Mutating a nanobody against cytidylate kinase

A bulky tryptophan sat on a helix in the middle of the binding site on the target, cytidylate kinase from Eubacteriales. Around it lay tyrosines, small alanines and loops bearing charged side chains. All structures and changes in binding described here came from a computer's assessment of predicted interfaces, and none was measured.

Target sequence: MHKKIITISREFGSGGRTIGKMAAEELGISCYDRELIERVAEKTGFAAEYVREQGEDVPARNLFAYVSAGRGMDGLSPEDYLWAAQSKVIWELAEKEPCVIVGRCADYVLRNRTDCLNVFIHASMEKRAERIVRLYGERDTSPMKRLREKDKRRKVNYKYYTDREWGMAQNYHITLDSGELGQERCVQILTDLYKTEYV

Starting nanobody: QVQLQESGGGLVQAGGSLRLSCAASGSSIRFNVVGWYRQAPGKQRELLASILGDRLKDYADSVKDRFTISRDNAKNTVYLQINSLKPEDTAVYYCNSKELLSIRSSIDYWGQGTQVTVSS

Predicted structure:
């Protein structure tokens, strides 16, 4: 039995998204990251603008109306509905084709499948700090603080929707230190595991 | 298209318990918002509990310490455990599955309901 899906969770600045894209390219399969999942969710009726505006920018008029009504009707937040819509997209993409899925709790969403390779990519704080400064530049907030805040948000979100501890080795089939191994070696390991014949 | 069938209702003495089931066929309700409602004669239908995914649950204040909603996605079924029943809980209990099409539109599927009667 071969793997069909790779799910990638990762620490901020570890290069997990890049490793995922490179692995998908080498395997000749699609790679779905956060932004692409949001676009597909929009096509299925749940707008990417809603997610962006609630989490980052100015809310649209329709989103305000929905937020006001949704909580009152069934006690669930608009964020909960968005999580459900993205989870449905992930489920449907994985049913449709072999692919790499980056983030969005995909390891949990697809937890009942036996053909998923669940991966966690990490690196030392020092290596990740160097990388985010190189890629995104200096900010008012120190690189170390930026790493802690982003990872904390990922950890809190993962715990809220999954009741699992983000980054705990037991949640994944493999964890890789991209800072020590380098991105190319991580890609080789993942593609080898993907191609392996399993019992 | 989803078809919903409630079961598990019946006559029970005050203080008793029942487990209501909402079995779905046709399509998966795994990512739908599923709610349990009840309607007593001459009253409006009221929302008791809702579930999204496995863990996102909400309850009406009137039942939050007595009722528990859960789901089994392998069986495409949602449950409502109703404990410490009182005569005022007597009603027809309905399951609703809401498939979200967008932030402004959904398709609601309703079951036929199951009668719960609580005697003194």
């Amino acid at each position: 039995m071969h793997k069909k899906i790779i799910t990638i969770s990762r620490e901020f600045g570890s290069g997990g998204r890049t490793i995922g894209k490179m692995a998908a390219e080498e395997l000749g399969i699609s790679c779905y990251d956060r932004e692409l999942i949001e676009r597909v969710a929009e096509k299925t009726g749940f707008a990417a603008e809603y997610v962006r505006e609630q989490g980052e920018d100015v809310p649209a008029r329709n989103l305000f109306a929905y937020v006001s009504a949704g909580r009152g009707m069934d006690g669930l937040s608009p964020e909960d509905y968005l999580w459900a819509a993205q989870s449905k997209v992930i489920w449907e993409l994985a049913e449709k084709e072999p692919c790499v899925i980056v983030g969005r709790c995909a390891d949990y969403v697809l937890r009942n499948r036996t053909d998923c390779l669940n991966v966690f990519i990490h690196a030392s704080m020092e290596k990740r700090a160097e990388r985010i400064v190189r890629l995104y530049g200096e900010r008012d907030t120190s690189p170390m603080k930026r790493l802690r805040e982003k990872d904390k948000r990922r950890k809190v979100n993962y715990k809220y929707y999954t009741d699992r501890e983000w980054g705990m080795a037991q949640n994944y089939h493999i964890t890789l230190d991209s800072g020590e191994l380098g991105q190319e070696r991580c890609v080789q390991i993942l593609t080898d595991l993907y191609k392996t014949e399993y019992v | 298209q989803v078809q919903l069938q409630e079961s598990g209702g019946g006559l029970v003495q005050a203080g008793g318990s029942l487990r209501l089931s909402c079995a779905a066929s046709g399509s998966s309700i795994r990512f739908n918002v599923v709610g349990w409602y009840r309607q007593a004669p001459g009253k409006q239908r009221e929302l008791l509990a809702s579930i999204l995914g496995d863990r996102l649950k909400d309850y009406a204040d009137s039942v939050k310490d007595r009722f528990t909603i859960s789901r089994d996605n392998a069986k495409n079924t949602v449950y409502l455990q109703i404990n410490s029943l009182k005569p005022e809980d007597t009603a027809v209990y309905y399951c609703n599955s809401k498939e979200l099409l967008s932030i402004r539109s959904s398709i609601d599927y309703w079951g036929q309901g199951t009668q719960v009667t609580v005697s003194s």

Residues are numbered sequentially along each chain, without an antibody numbering scheme. The nanobody's CDR1 loop began against the target's Trp91, CDR2 reached Trp83 and its surroundings, and CDR3 lay near Phe46 and Tyr81. Each candidate was made from, and compared with, the best design so far, called the incumbent.

1. Val33Ala/Arg104Asp was predicted to bind better and became the incumbent. In CDR1, the smaller Ala33 kept contact with the target's Tyr81 but gave up Leu76. Position 104 in CDR3 had no stable partner with either charge, so the contacts did not explain the gain.

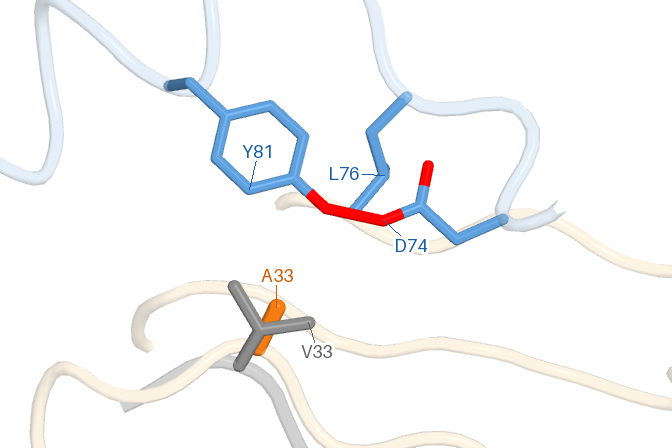
Val33Ala beside target Asp74, Leu76 and Tyr81, with the old side chain gray, the new one orange and target residues blue. Only one of the repeated predictions is pictured each time, with dashes for its possible hydrogen bonds; the text follows the consensus of the predictions, so the two can differ.

2. With Ser102Asp/Ser105Thr in CDR3, predicted affinity fell, and the pair was dropped. Ser102 had grazed the target's Thr44, Gly45 and Phe46, while Asp102 grazed only the first two. Position 105 had no lasting contact in either form. An unpaired carboxylate near the interface may have been costly, though the evidence was thin.

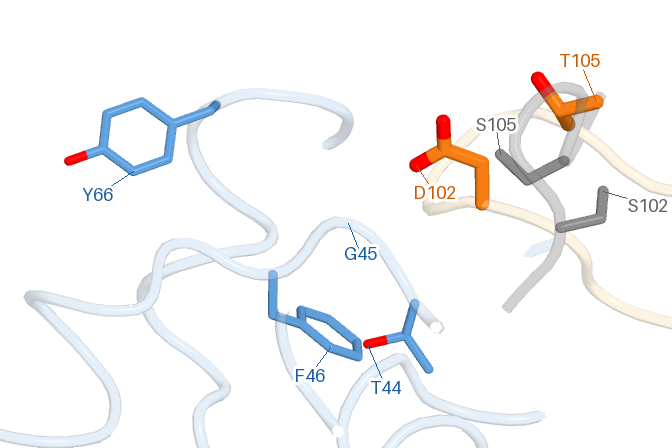
Ser102Asp/Ser105Thr near target Thr44, Gly45, Phe46 and Tyr66.

3. Leu56Asp/Asp58Trp/Leu101Val was expected to hurt greatly and was rejected. The complex could not be modelled reliably, leaving only the old contacts as clues. In CDR2, Leu56 had nestled among the target's Asp80, Trp83, Tyr160 and Tyr161, and Asp58 had rested on Gly75. CDR3's Leu101 had only brushed Thr44 and Gly45. Putting an acid among aromatic rings and beside another acid was a plausible liability.

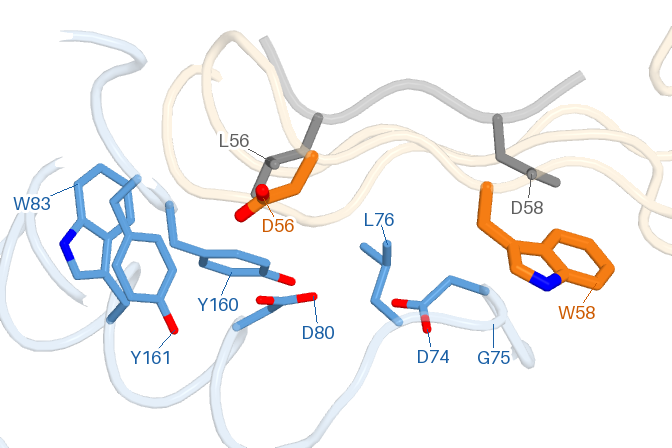
Leu56Asp/Asp58Trp with target Gly75, Asp80, Trp83, Tyr160 and Tyr161.

4. Leu56Trp/Leu101Val/Ser105Asp was predicted to bind far worse and was discarded. Again no trustworthy arrangement emerged. Tryptophan may have been too large for the space Leu56 had filled, but this candidate shared Leu101Val with the previous one, so blame could not be assigned.

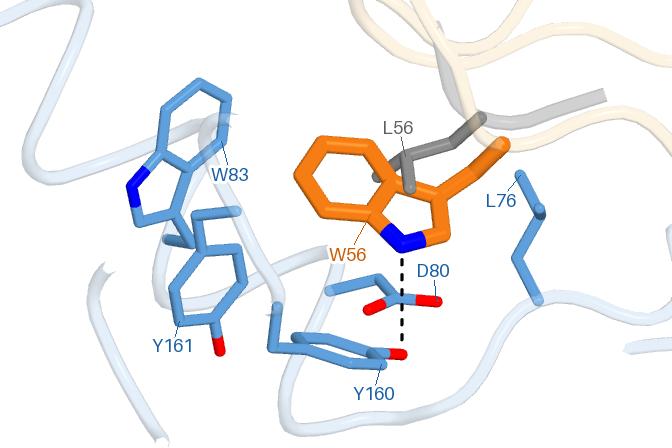
Leu56Trp among target Leu76, Asp80, Trp83, Tyr160 and Tyr161.

5. The modelled interface improved with Gly53Leu/Asp54Glu/Asp58Tyr, and all three CDR2 mutations were carried forward. Where glycine had offered no side chain, Leu53 met the target's Trp83 and Ala84. Glu54 preserved the salt bridge to Arg111, and Tyr58 still lay against Gly75. The binder's Ser50 also settled against target Asp74 and Leu76. Added nonpolar contact was a likely benefit, although no mutation was tested alone.

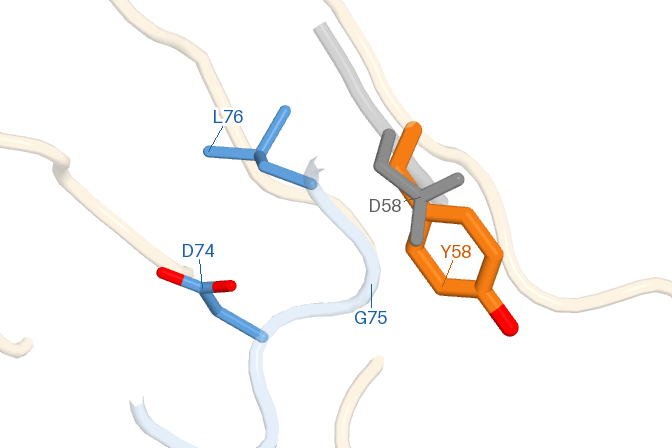
Asp58Tyr beside target Asp74, Gly75 and Leu76.

6. Leu52Tyr/Arg55Gln/Leu56Ile/Leu100Val was expected to be a much weaker binder, and the incumbent stayed. The nanobody moved on the target. In CDR2, Tyr52 traded the target's Leu76 and Tyr81 for Trp83 and a hydrogen bond to the Ala84 backbone. Gln55 bonded to the Tyr160 backbone in place of arginine's salt bridge to Asp163. CDR3's Val100 kept Tyr81 and added Ala84. Ile56, however, held none of leucine's contacts, a loss the new hydrogen bonds may have been unable to offset.

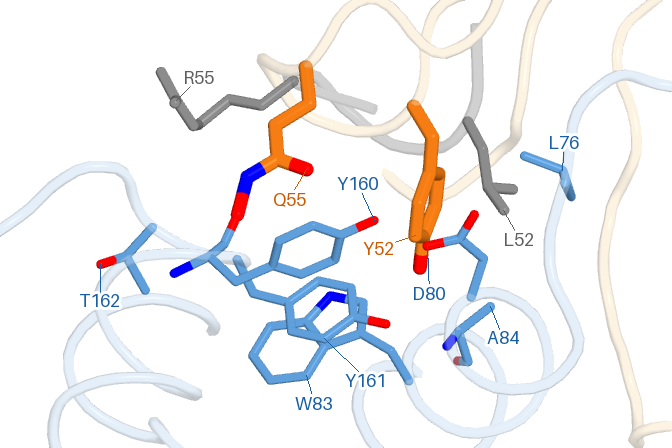
Leu52Tyr/Arg55Gln with target Leu76, Trp83, Ala84, Tyr160 and Thr162.

7. Predicted affinity dropped sharply for Ala33Val/Ser50Leu/Arg55Val, which was set aside. Val33 touched the target's Tyr81, as alanine had. Leu50 in CDR2, having no hydroxyl, lost serine's hydrogen bond to the Asp74 backbone, and the binder's framework residue Leu47 also left Asp74 as the nanobody shifted. Val55 lay against target Tyr161 and Thr162 without the salt bridge to Asp163. Either lost polar interaction could have mattered.

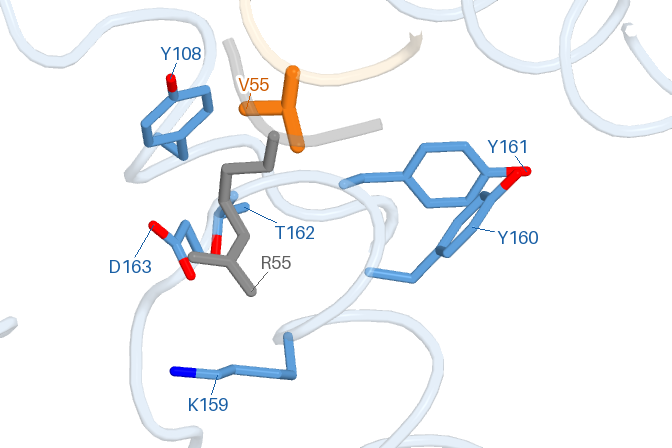
Arg55Val near target Tyr160, Tyr161, Thr162 and Asp163.

8. Leu52Phe/Arg55Val made the modelled interface deteriorate severely and was not kept. Phe52 retained leucine's contacts with the target's Leu76, Tyr81 and Ala84 and added Asp80, while Val55 again gave up Asp163. The binder shifted, its Ser50 losing close packing with Asp74 and Leu76, and its Leu53 leaving Ala84. The larger ring may have unsettled its neighbors in this arrangement.

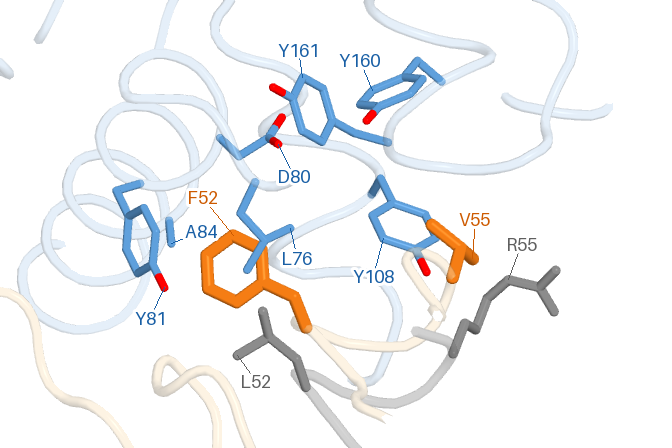
Leu52Phe/Arg55Val with target Leu76, Asp80, Tyr81, Ala84 and Tyr161.

9. Arg30Glu/Ala33Val/Leu52Phe/Asp104Thr was expected to be a stronger binder and took over as incumbent. The nanobody repositioned, and Phe52 now lay against the target's Trp83, Ala84 and Ser87, a different seat from that in candidate 8. In CDR1, Glu30 exchanged arginine's contact with target Trp91 for a hydrogen bond to Asn112, and the restored Val33 met Asp74 and Leu76. Thr104 bonded to the target's Gly45 backbone and touched Tyr66. The binder's Phe31 gained Val109, while its Tyr37 and Lys98 engaged Asp74. The benefit appeared to belong to the new fit as a whole.

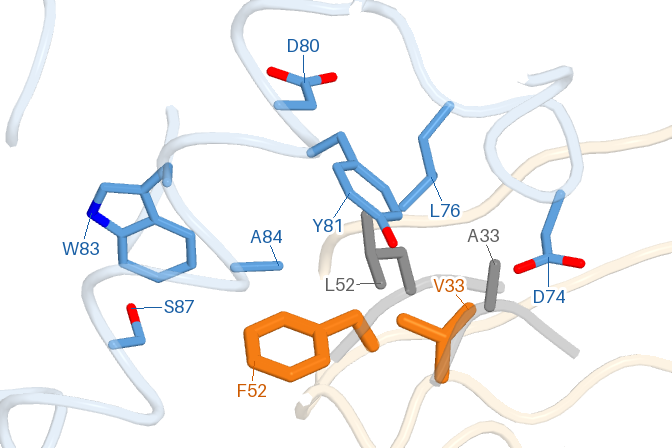
Leu52Phe/Ala33Val with target Asp74, Leu76, Trp83, Ala84 and Ser87.

10. Leu53Gln/Leu101Phe/Ile103Glu/Thr104Ile was predicted to bind much worse and was abandoned. Ile103 in CDR3 had occupied a nonpolar patch formed by the target's Ala41, Leu63, Val67, Leu82 and Ala85. In the shifted complex, Glu103 merely skimmed Thr44, and Ile104 lost both of threonine's partners. Gln53 swapped target Trp83 for a hydrogen bond to Arg111, and Phe101 reached Phe46 and Ala85. Offering a charge to a greasy patch was a likely cost.

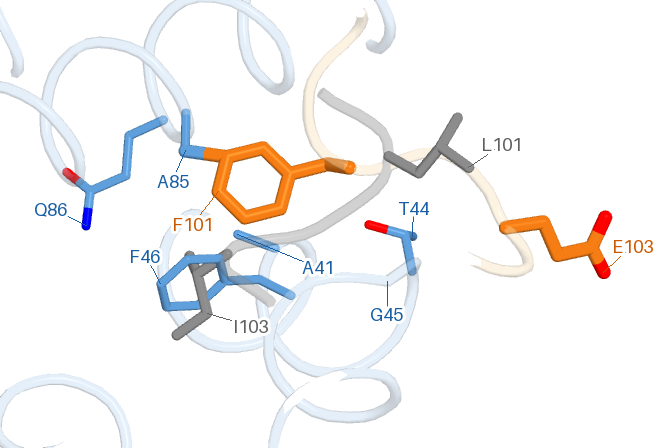
Ile103Glu/Leu101Phe near target Ala41, Thr44, Phe46 and Ala85, with the old binder laid onto the new pose.

11. Val33Ala/Leu56Val/Glu99Leu/Ser102Gly brought a steep fall in predicted affinity, leaving the incumbent in place. Val56 kept the target's Tyr160 and Tyr161 but lost Asp80 and Trp83, and Ala33 lost Asp74. In CDR3, Leu99 lacked glutamate's faint contact with target Lys88, and Gly102 only brushed the surface where serine had rested. As the binder moved, its Phe31 came away from Ser87, Lys88 and Trp91, so the damage seemed to spread beyond the mutated positions.

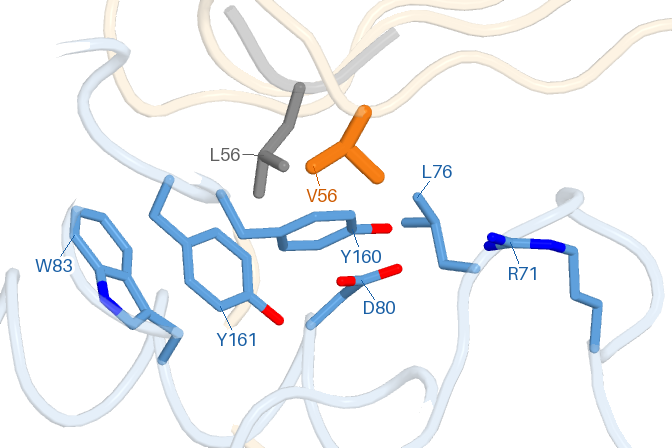
Leu56Val with target Asp80, Trp83, Tyr160 and Tyr161.

12. Leu56Ile alone was expected to hurt badly, and leucine was retained. Ile56 still touched the target's Asp80, Tyr160 and Tyr161, but no longer Trp83. Elsewhere the binder's Phe31 lost Lys88, its Phe52 lost Ser87, and its Tyr37 lost a hydrogen bond to Asp74, although Glu30 gained a salt bridge to Arg111. Isoleucine matches leucine in size but branches closer to the backbone, which suggested that this position demanded a particular shape.

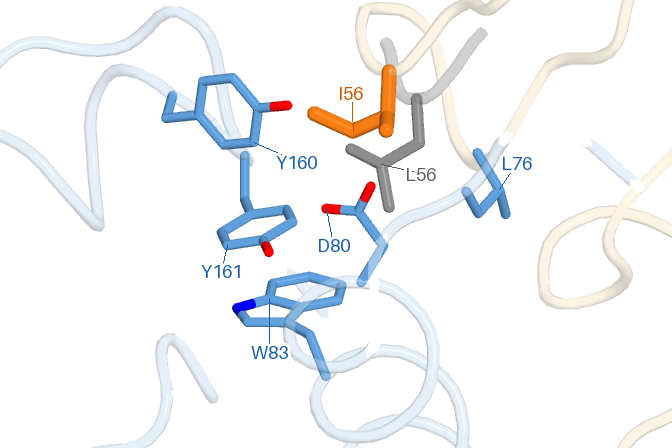
Leu56Ile among target Leu76, Asp80, Trp83, Tyr160 and Tyr161.

13. The modelled interface deteriorated greatly with Phe31Met/Glu54Gln/Leu100Trp, and none was adopted. Met31 kept all of phenylalanine's partners. Neutral Gln54 could not sustain the salt bridge to the target's Arg111. Trp100 still covered target Tyr81, Ala84 and Ala85, but leucine's backbone hydrogen bond to Lys88 vanished, as did the salt bridge from the binder's Lys98 to Asp74. These polar losses may have accounted for the decline.

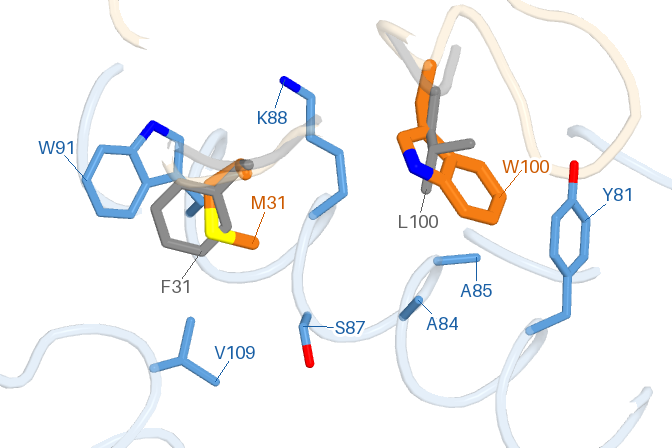
Leu100Trp/Phe31Met with target Tyr81, Ala84, Ala85, Lys88 and Trp91.

14. Leu100Tyr was predicted to be a far weaker binder and was rejected. Tyr100 kept the target's Tyr81 and formed a hydrogen bond to Asp74, but lost Ala84, Ala85 and the backbone bond to Lys88. The binder's Lys98 again lost its salt bridge to Asp74. Leucine seemed to fit the surface over the two alanines in a way that a large ring could not.

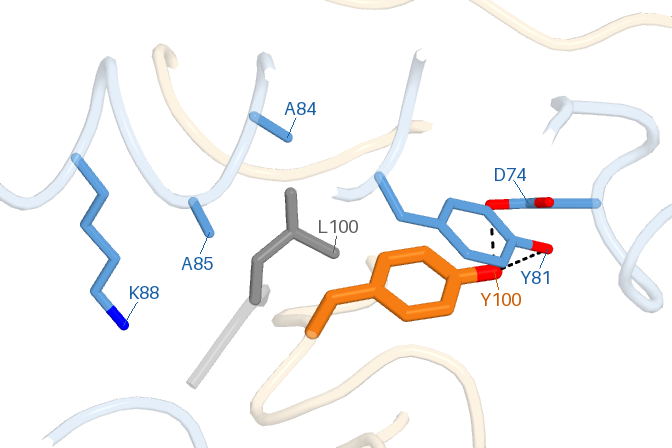
Leu100Tyr with target Asp74, Tyr81, Ala84, Ala85 and Lys88.

15. Arg55Val on its own was expected to help, and it entered the incumbent. Val55 gave up the salt bridge to the target's Asp163 but stayed in contact with that residue and Thr162, and added Tyr161. Its neighbor Glu54 nestled against target Arg111. An exposed salt bridge competes with water, so compact nonpolar contact may have been worth more here. The same mutation had appeared in candidates 7 and 8, with other companions and an earlier incumbent, so its value could not be read from those combinations.

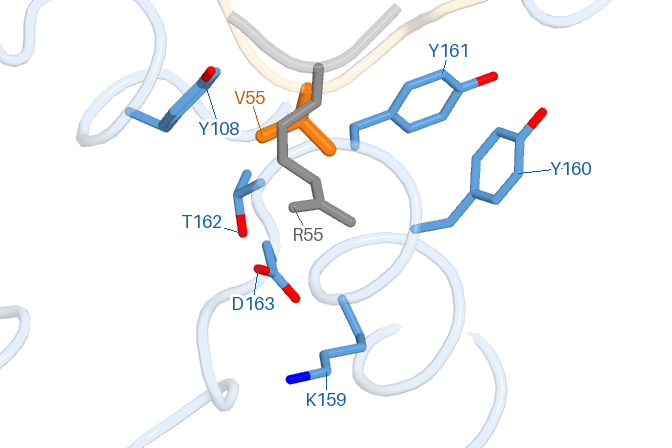
Arg55Val beside target Tyr108, Tyr161, Thr162 and Asp163.

16. For Ser50Ala/Leu53Ile, predicted affinity fell a long way, and the incumbent stood. Ala50 lost the hydrogen bond to the target's Asp74 backbone, as Leu50 had. Ile53 kept target Tyr108 but lost Trp83, and the binder's Leu100 slipped off Ala85. Both mutations removed a contact, and their shares of the decline could not be separated.

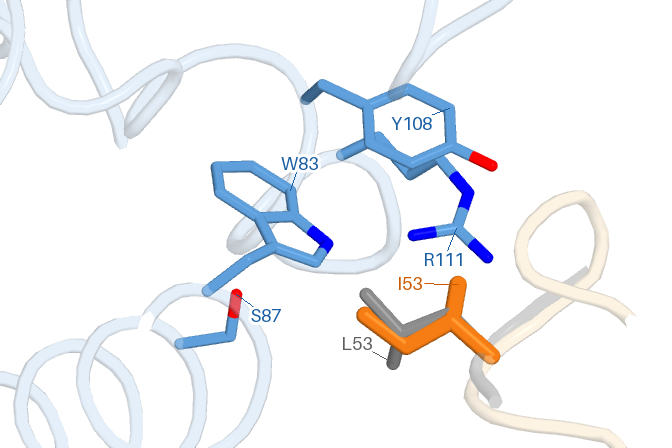
Leu53Ile with target Trp83, Ser87, Tyr108 and Arg111.

Candidate 15 was the overall best, predicted with a confident interface to bind far better than the starting nanobody. It carried Arg30Glu/Leu52Phe/Gly53Leu/Asp54Glu/Arg55Val/Asp58Tyr/Arg104Thr.

Final nanobody: QVQLQESGGGLVQAGGSLRLSCAASGSSIEFNVVGWYRQAPGKQRELLASIFLEVLKYYADSVKDRFTISRDNAKNTVYLQINSLKPEDTAVYYCNSKELLSITSSIDYWGQGTQVTVSS

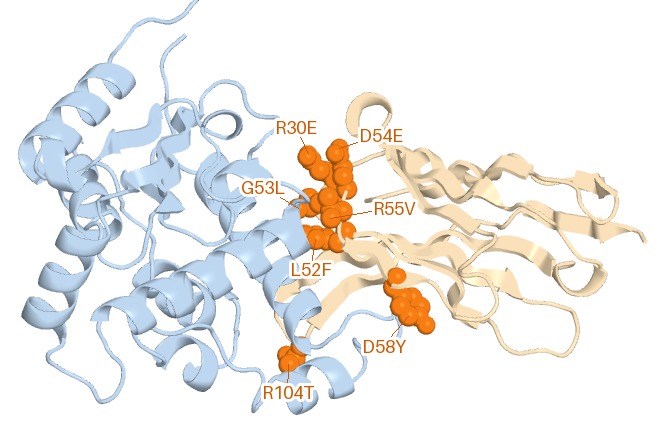
The final complex, with the target pale blue, the binder pale orange and side chains that differ from the start shown as orange spheres.

Against this target, the predictions favored closely fitting nonpolar side chains. The clearest cases, each tested by a single mutation, were binder Leu56 against the target's Tyr160 and Tyr161, Leu100 over Tyr81, Ala84 and Ala85, and Val55 beside Tyr161 and Thr162. Evidence from combinations supported Phe52 and Leu53 around target Trp83, Phe31 near Trp91, and Ile103 against Leu82. It also favored a few polar partners: a serine hydroxyl at binder position 50 for the Asp74 backbone, and an acid at 54 for Arg111.

The changes to avoid, by these predictions, were replacing Leu56 even with isoleucine, putting a large ring at 100, placing a charge at 103, and removing the polar groups at 50 or 54.